User: The target is a DUF91 domain-containing protein from Pseudomonadaceae.

Target sequence: MGKGRVSALSQLIASGGRFRSAEAGVCQLVELLLQQGVFADAAELPAVLHWEREYPLPRGRADFVLFHADGSITVLEVKKAGDELRAIHGAIGQVMSYAVQVGYARLPTAIRMMVAADVPGAGSLLMSQACAAAGVHWLPLGTMDEHERPWLALMEVANG

Starting minibinder: MADIDIDLTVEELKEMYKEIKEIAKEDVKLAEKFRKENPNSDWMTEEDFKEFKKNGKSYLKFLKNLIKKVAEREQ

Here is the predicted structure of the unmutated complex.
Amino acid sequence: MGKGRVSALSQLIASGGRFRSAEAGVCQLVELLLQQGVFADAAELPAVLHWEREYPLPRGRADFVLFHADGSITVLEVKKAGDELRAIHGAIGQVMSYAVQVGYARLPTAIRMMVAADVPGAGSLLMSQACAAAGVHWLPLGTMDEHERPWLALMEVANG
Amino acid sequence: MADIDIDLTVEELKEMYKEIKEIAKEDVKLAEKFRKENPNSDWMTEEDFKEFKKNGKSYLKFLKNLIKKVAEREQ
Repeated sequence: MGKGRVSALSQLIASGGRFRSAEAGVCQLVELLLQQGVFADAAELPAVLHWEREYPLPRGRADFVLFHADGSITVLEVKKAGDELRAIHGAIGQVMSYAVQVGYARLPTAIRMMVAADVPGAGSLLMSQACAAAGVHWLPLGTMDEHERPWLALMEVANG
Repeated sequence: MADIDIDLTVEELKEMYKEIKEIAKEDVKLAEKFRKENPNSDWMTEEDFKEFKKNGKSYLKFLKNLIKKVAEREQ
């Protein structure tokens, strides 16, 4: 039944809520969603076979590298809410550079660049525009507010 | 971008622009080296490389426009 999946996700969100104000906590939430097998569908990604945290590169360290069933790779940078638009925009530059470095090392079929953050309202719109300009996928993690969690709402409603 | 409420200064944005521009140059060099060494790869094809460069330029243009907007606000 879908109820068990929704309940587990609700528990993960509640647990992650204590951590959402810090980058480490947001990374922990993303990893919990990956462990529960719900992150890929929520983020509209191909199935994830494997992921690595803090993936070392010659110039930097990616927060996540996701290895998908279709042979593609997603490089994902995660940022905390609210106060660090400079840091969030820096994440766009980081993920673009990391994508080239990962591609060189792994020879994937394709690479997707993604930035995820829990950014309120107007900051989320700016981030969406910046990501679009860079060819980077923007994933608004949001708070518990349905307006800022479309990927969670989609999963919960579908399993309902 | 007319309704952008940004907590960044012109100087901070200019520094970001310079850093991203330099990183982008290094990334293009790495991608060029990759293409030379891996001509049959499914990734970073000629089309991928064109798109990668286009995205880098587009993002730098976005930052320049943002700098202009913030500078107008500071006046």

Reply: All structures and binding outcomes here are predictions, with no experiment behind them.

User: So if I introduce Phe62→Glu in the binder, does predicted binding go down?

Reply: Yes, it drops. Phe62, in the second helix, rests against the target's Gln129, Ala130 and Ala133, while glutamate only grazes Gln129 and Ala133. The small, nonpolar alanines probably suit a ring better than a charge.

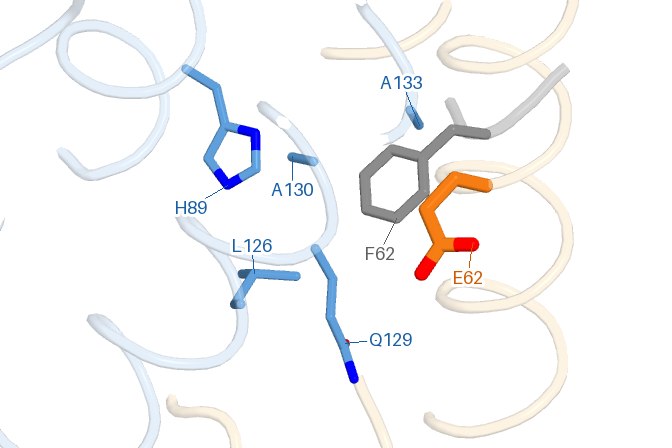
Phe62→Glu near target Gln129, Ala130 and Ala133, with the old side chain gray, the new one orange and target residues blue. Here and below, any dashes link polar atoms that lie close in one sampled model; only those that persist from model to model count as bonds in the text.

User: If Ile6→Val were the only difference from the parent sequence, would binding remain the same?

Reply: Yes, it is predicted to stay about level. Either side chain reaches the target's Leu126 from this loop, so the extra carbon seems dispensable. The parent keeps Ile6.

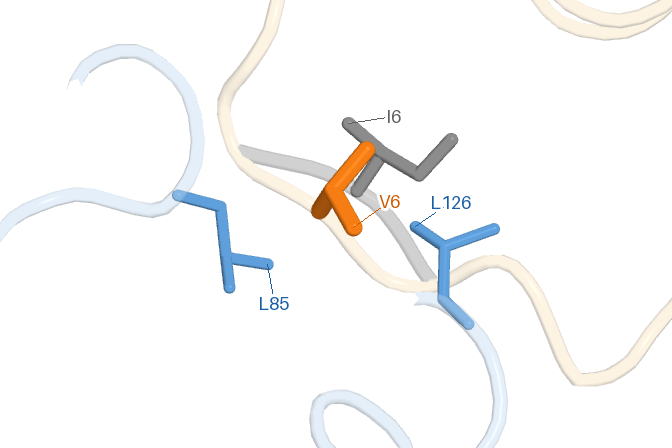
Ile6→Val beside target Leu85 and Leu126.

User: Say what Val10→Ala does to the interaction with the target.

Reply: It tightens the modelled interaction, and Ala10 joins the parent sequence. Neither residue at this first-helix position touches the target consistently, so contacts don't explain the gain. Alanine's preference for helices might contribute.

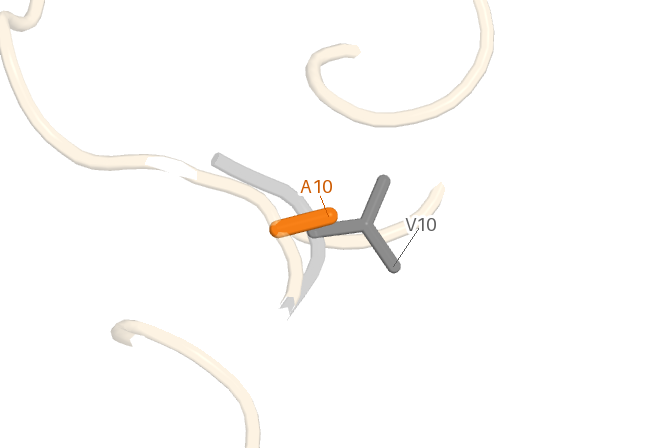
Val10→Ala, with no target residue close enough to show.

User: Quick question: does Asn55→Gly make the binder bind better?

Reply: No, predicted binding is far worse. Asn55 sits against the target's Ala134, whereas glycine only skims Met96, Ala133 and Ala134. Losing the side chain probably leaves a gap, and glycine's flexibility may unsettle the second helix.

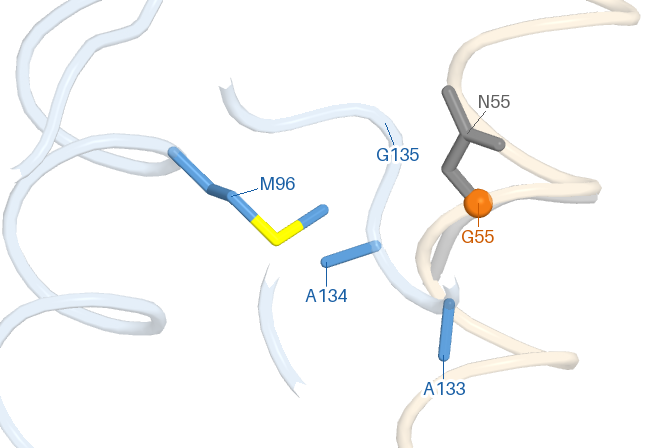
Asn55→Gly near target Met96, Ala133, Ala134 and Gly135.

User: If I introduce Tyr59→Glu, does binding go down?

Reply: Yes, the predicted drop is large. From the second helix, Tyr59 hydrogen-bonds to the backbone of the target's His89 and leans on Ile92 and Ala134. The mutant cannot be placed reliably, so its contacts are unknown. Trading a ring for a charge on this largely nonpolar surface is the likely problem.

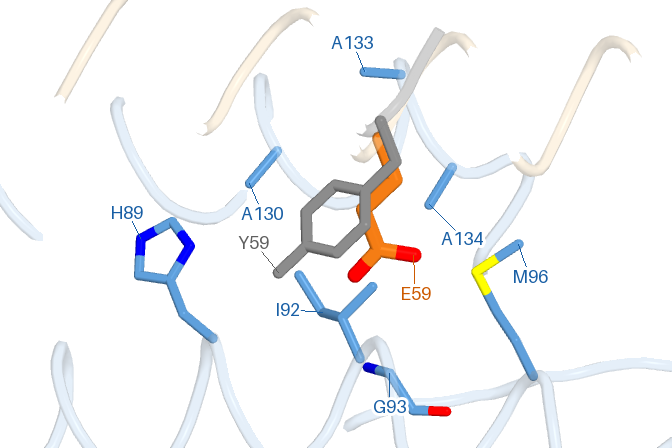
Tyr59→Glu laid onto the parent's pose, near target His89, Ile92 and Ala134.

User: With Glu26→His as the only difference, would binding remain the same?

Reply: Yes, roughly, according to the prediction. Glu26, in the first helix, just brushes the target's Arg59. Histidine makes fuller contact with it, to no evident benefit, so Glu26 stays.

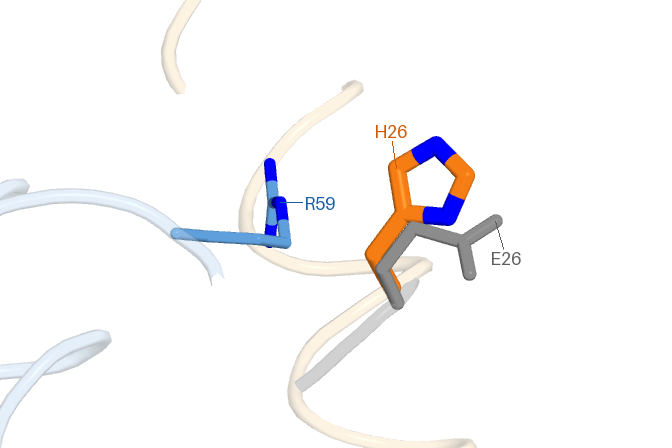
Glu26→His beside target Arg59.

User: Say what Ala31→Val does to the interaction.

Reply: It loosens the predicted interaction. Valine turns this first-helix position's faint contact with the target's Val100 into a firm one, and the binder's Trp43 gains contact with target Tyr104. Those additions don't explain a loss, though valine's poorer fit in helices might.

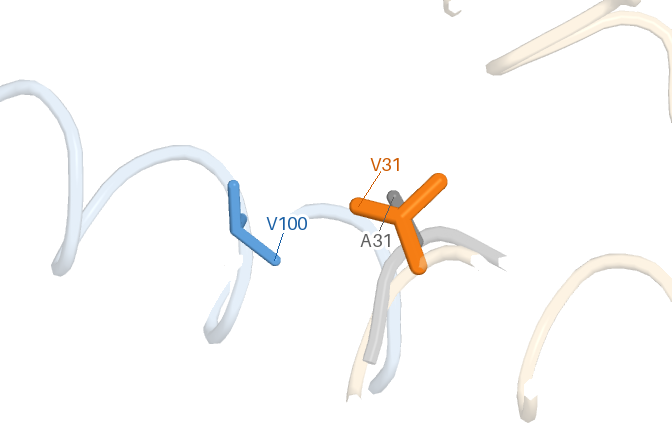
Ala31→Val beside target Val100.

User: Does Asp27→Leu make it bind better?

Reply: Yes, predicted binding goes up, and Leu27 is carried forward. Asp27, in the first helix, forms a salt bridge with the target's Arg59 and a hydrogen bond with Ser97. Leucine gives those up and settles against Met96, Ser97 and Val100. Covering nonpolar surface plausibly outweighs the polar bonds, although contacts shift elsewhere too: the binder's Met16 gains a backbone hydrogen bond to target His89, while Tyr59 loses its bond there.

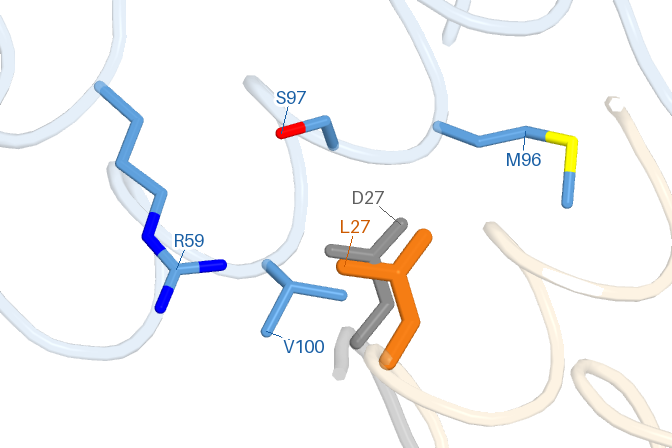
Asp27→Leu among target Arg59, Met96, Ser97 and Val100.

User: So if I introduce Asn55→Gly into this new parent, does binding go down?

Reply: Yes, the prediction falls steeply again. The parent's Asn55 still meets the target's Ala134, and this time the mutant has no dependable binding arrangement. Lost contact or a looser helix could each be responsible.

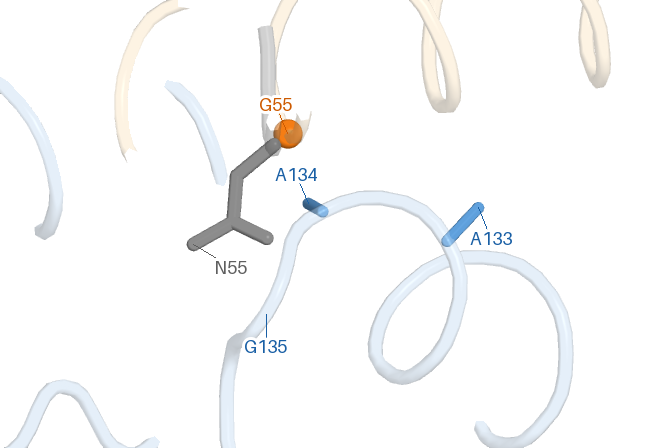
Asn55→Gly near target Ala133, Ala134 and Gly135.

User: If Ile4→Phe were the only difference, would binding remain the same?

Reply: Yes, it is expected to change little. In the current parent, this loop residue has no lasting contact with the target, and the larger ring finds none either. Ile4 stays.

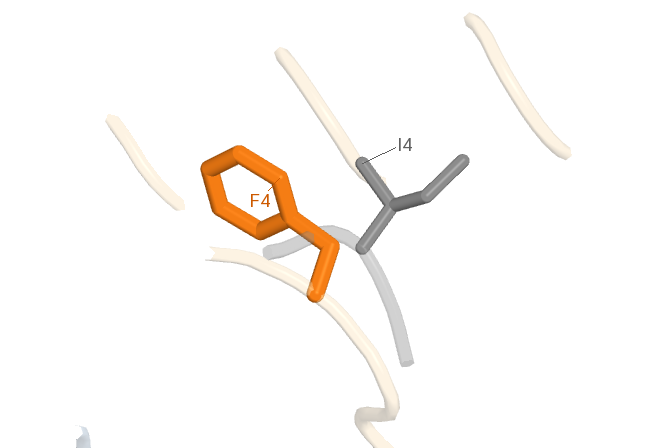
Ile4→Phe, with no target residue close enough to show.

User: Say what Glu26→Asp does to the interaction.

Reply: Nothing notable; the modelled interaction holds. Glu26 now forms a salt bridge with the target's Arg59, which the shorter aspartate loses. That bridge apparently contributes little, and the parent is unchanged.

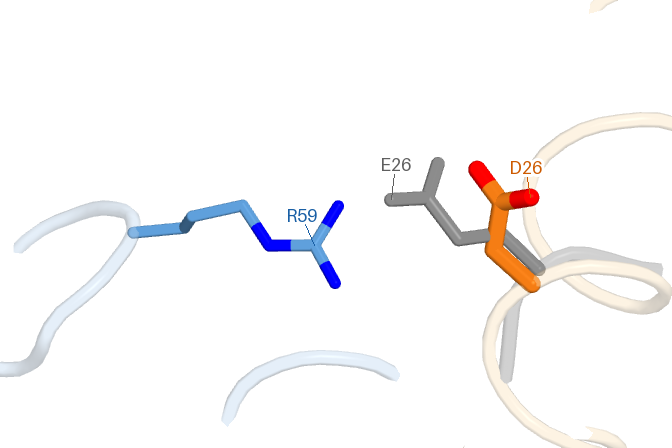
Glu26→Asp near target Arg59.

User: Do Ile20→Phe and Leu66→Ile together improve binding?

Reply: Yes, predicted binding rises, and both enter the parent sequence. In the first helix, Phe20 keeps isoleucine's contact with the target's His89 and extends to Met96. In the second, Leu66 lies against target Leu126, while Ile66 only grazes it and Leu85. Elsewhere, the binder's Phe34 gains a backbone hydrogen bond with target Tyr104. The ring's wider coverage could help, but neither mutation is tested alone, so neither can take the credit.

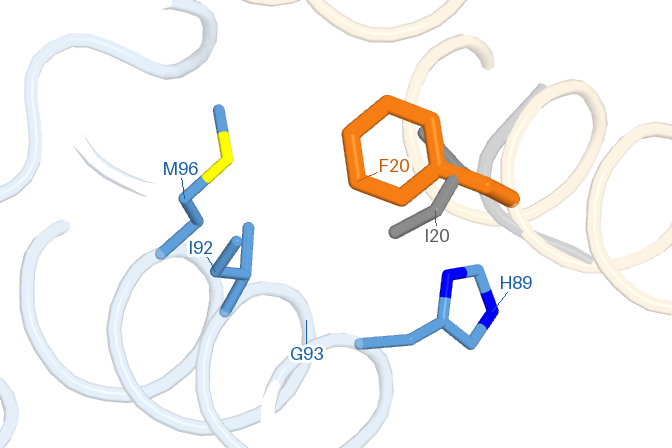
Ile20→Phe beside target His89, Ile92, Gly93 and Met96.

User: If I introduce Leu63→Asn, does binding go down?

Reply: Yes, it is predicted to drop. Both residues make only marginal contact with the target's His89, but the binder's Glu19 loses its hydrogen bond to that histidine. Leucine may act indirectly, by steadying the second helix and its neighbors.

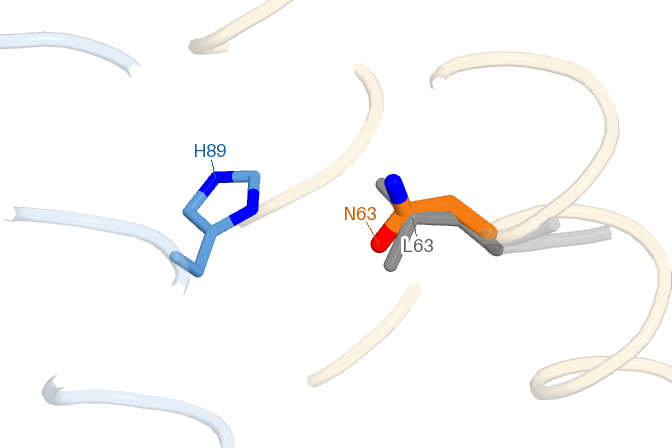
Leu63→Asn near target His89.

User: If Ala31→Val were the only difference from the present parent, would binding remain the same?

Reply: Yes, this time the prediction is about level. Valine again presses closer to the target's Val100. The binder's Ile66 gains contact with target Leu85, while Phe34 loses its backbone bond to target Tyr104. Valine's effect seems to depend on its surroundings, but it helps in neither parent, so Ala31 stays.

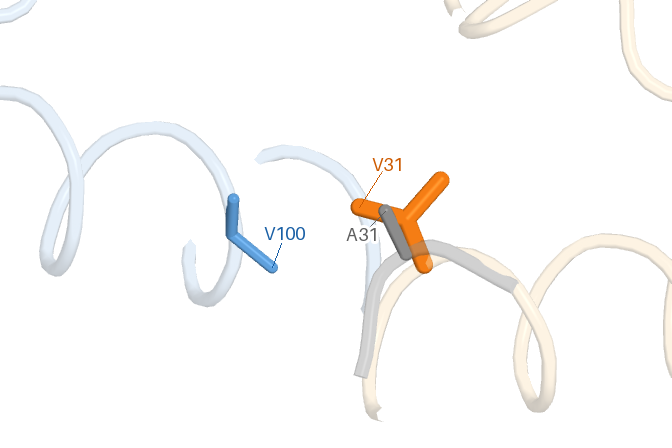
Ala31→Val next to target Val100.

User: Say what Leu27→Tyr and Tyr59→Phe do together.

Reply: Nothing notable; the predicted interaction holds, and neither is kept. Tyr27 contacts the target's Met96 and Ser97, as leucine does. Phe59 lacks the hydroxyl that hydrogen-bonds to target His89 in this parent, yet its ring lies against His89, Ile92, Ala130 and Ala134. The binder's Phe20 also shifts from target His89 toward Ile92 and Gly93. The ring at position 59 probably matters more than its hydroxyl, though the mutations could be offsetting each other.

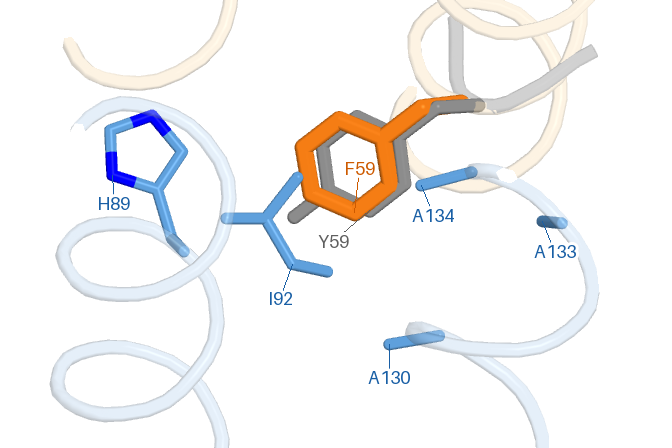
Tyr59→Phe among target His89, Ile92, Ala130, Ala133 and Ala134.

User: Does Phe34→Ser make it bind better?

Reply: No, predicted binding stays about the same, and Phe34 remains. Serine still touches the target's Tyr104 from the first helix, but loses the backbone hydrogen bond and the contact with Leu107. Neighbors may compensate, as the binder's Lys33 and Glu37 move against Tyr104 and its Asn38 reaches Leu107.

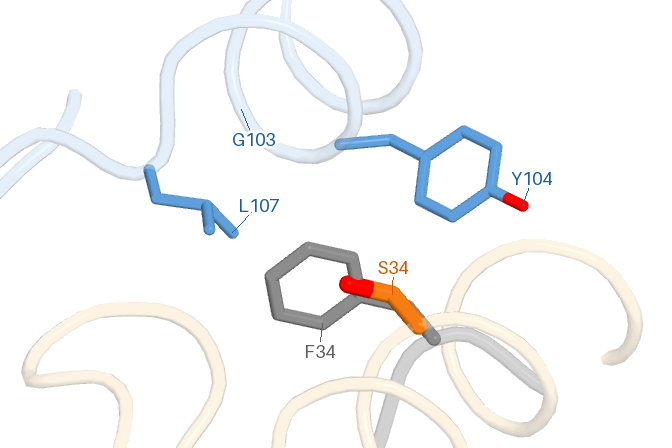
Phe34→Ser near target Gly103, Tyr104 and Leu107.

User: Which design is best overall?

Reply: The one carrying Val10→Ala, Ile20→Phe, Asp27→Leu and Leu66→Ile. It is predicted to bind far better than the start, with a confidently modelled interface.

Its sequence is: MADIDIDLTAEELKEMYKEFKEIAKELVKLAEKFRKENPNSDWMTEEDFKEFKKNGKSYLKFLKNIIKKVAEREQ

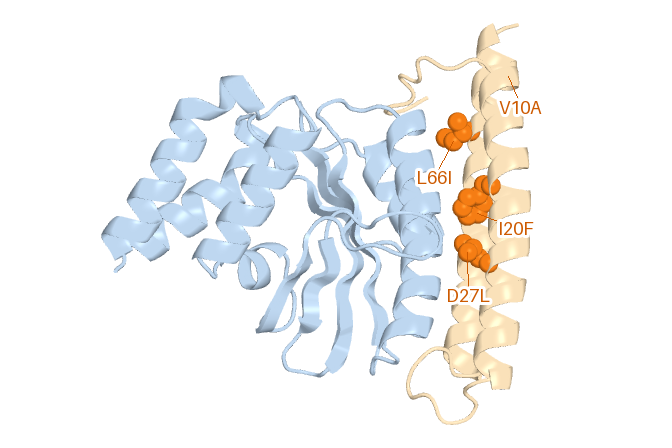
The final complex, with the target pale blue, the binder pale orange and side chains that differ from the start as orange spheres.

User: What does this target want from a binder?

Reply: The predictions favor broad, mostly nonpolar coverage of its helices. In the binder's second helix, that means aromatic rings at 59 and 62, over target Ile92, Ala130, Ala133 and Ala134, and asparagine rather than glycine at 55. In the first helix, they favor leucine over aspartate at 27, beside target Met96 and Ser97. Phe20 with Ile66 is favored as a pair, and Ala10 helps without touching the target.

The binder's Trp43 and Phe52 cover the area around target Val100, and its Glu12 forms a salt bridge with target Arg86, but their importance is untested. Binder positions 4, 6, 26 and 34 tolerate the substitutions tried.

The predictions argue against glutamate at 59 or 62, glycine at 55 and asparagine at 63. They give no reason to enlarge Ala31 to valine or to chase salt bridges with the target's Arg59.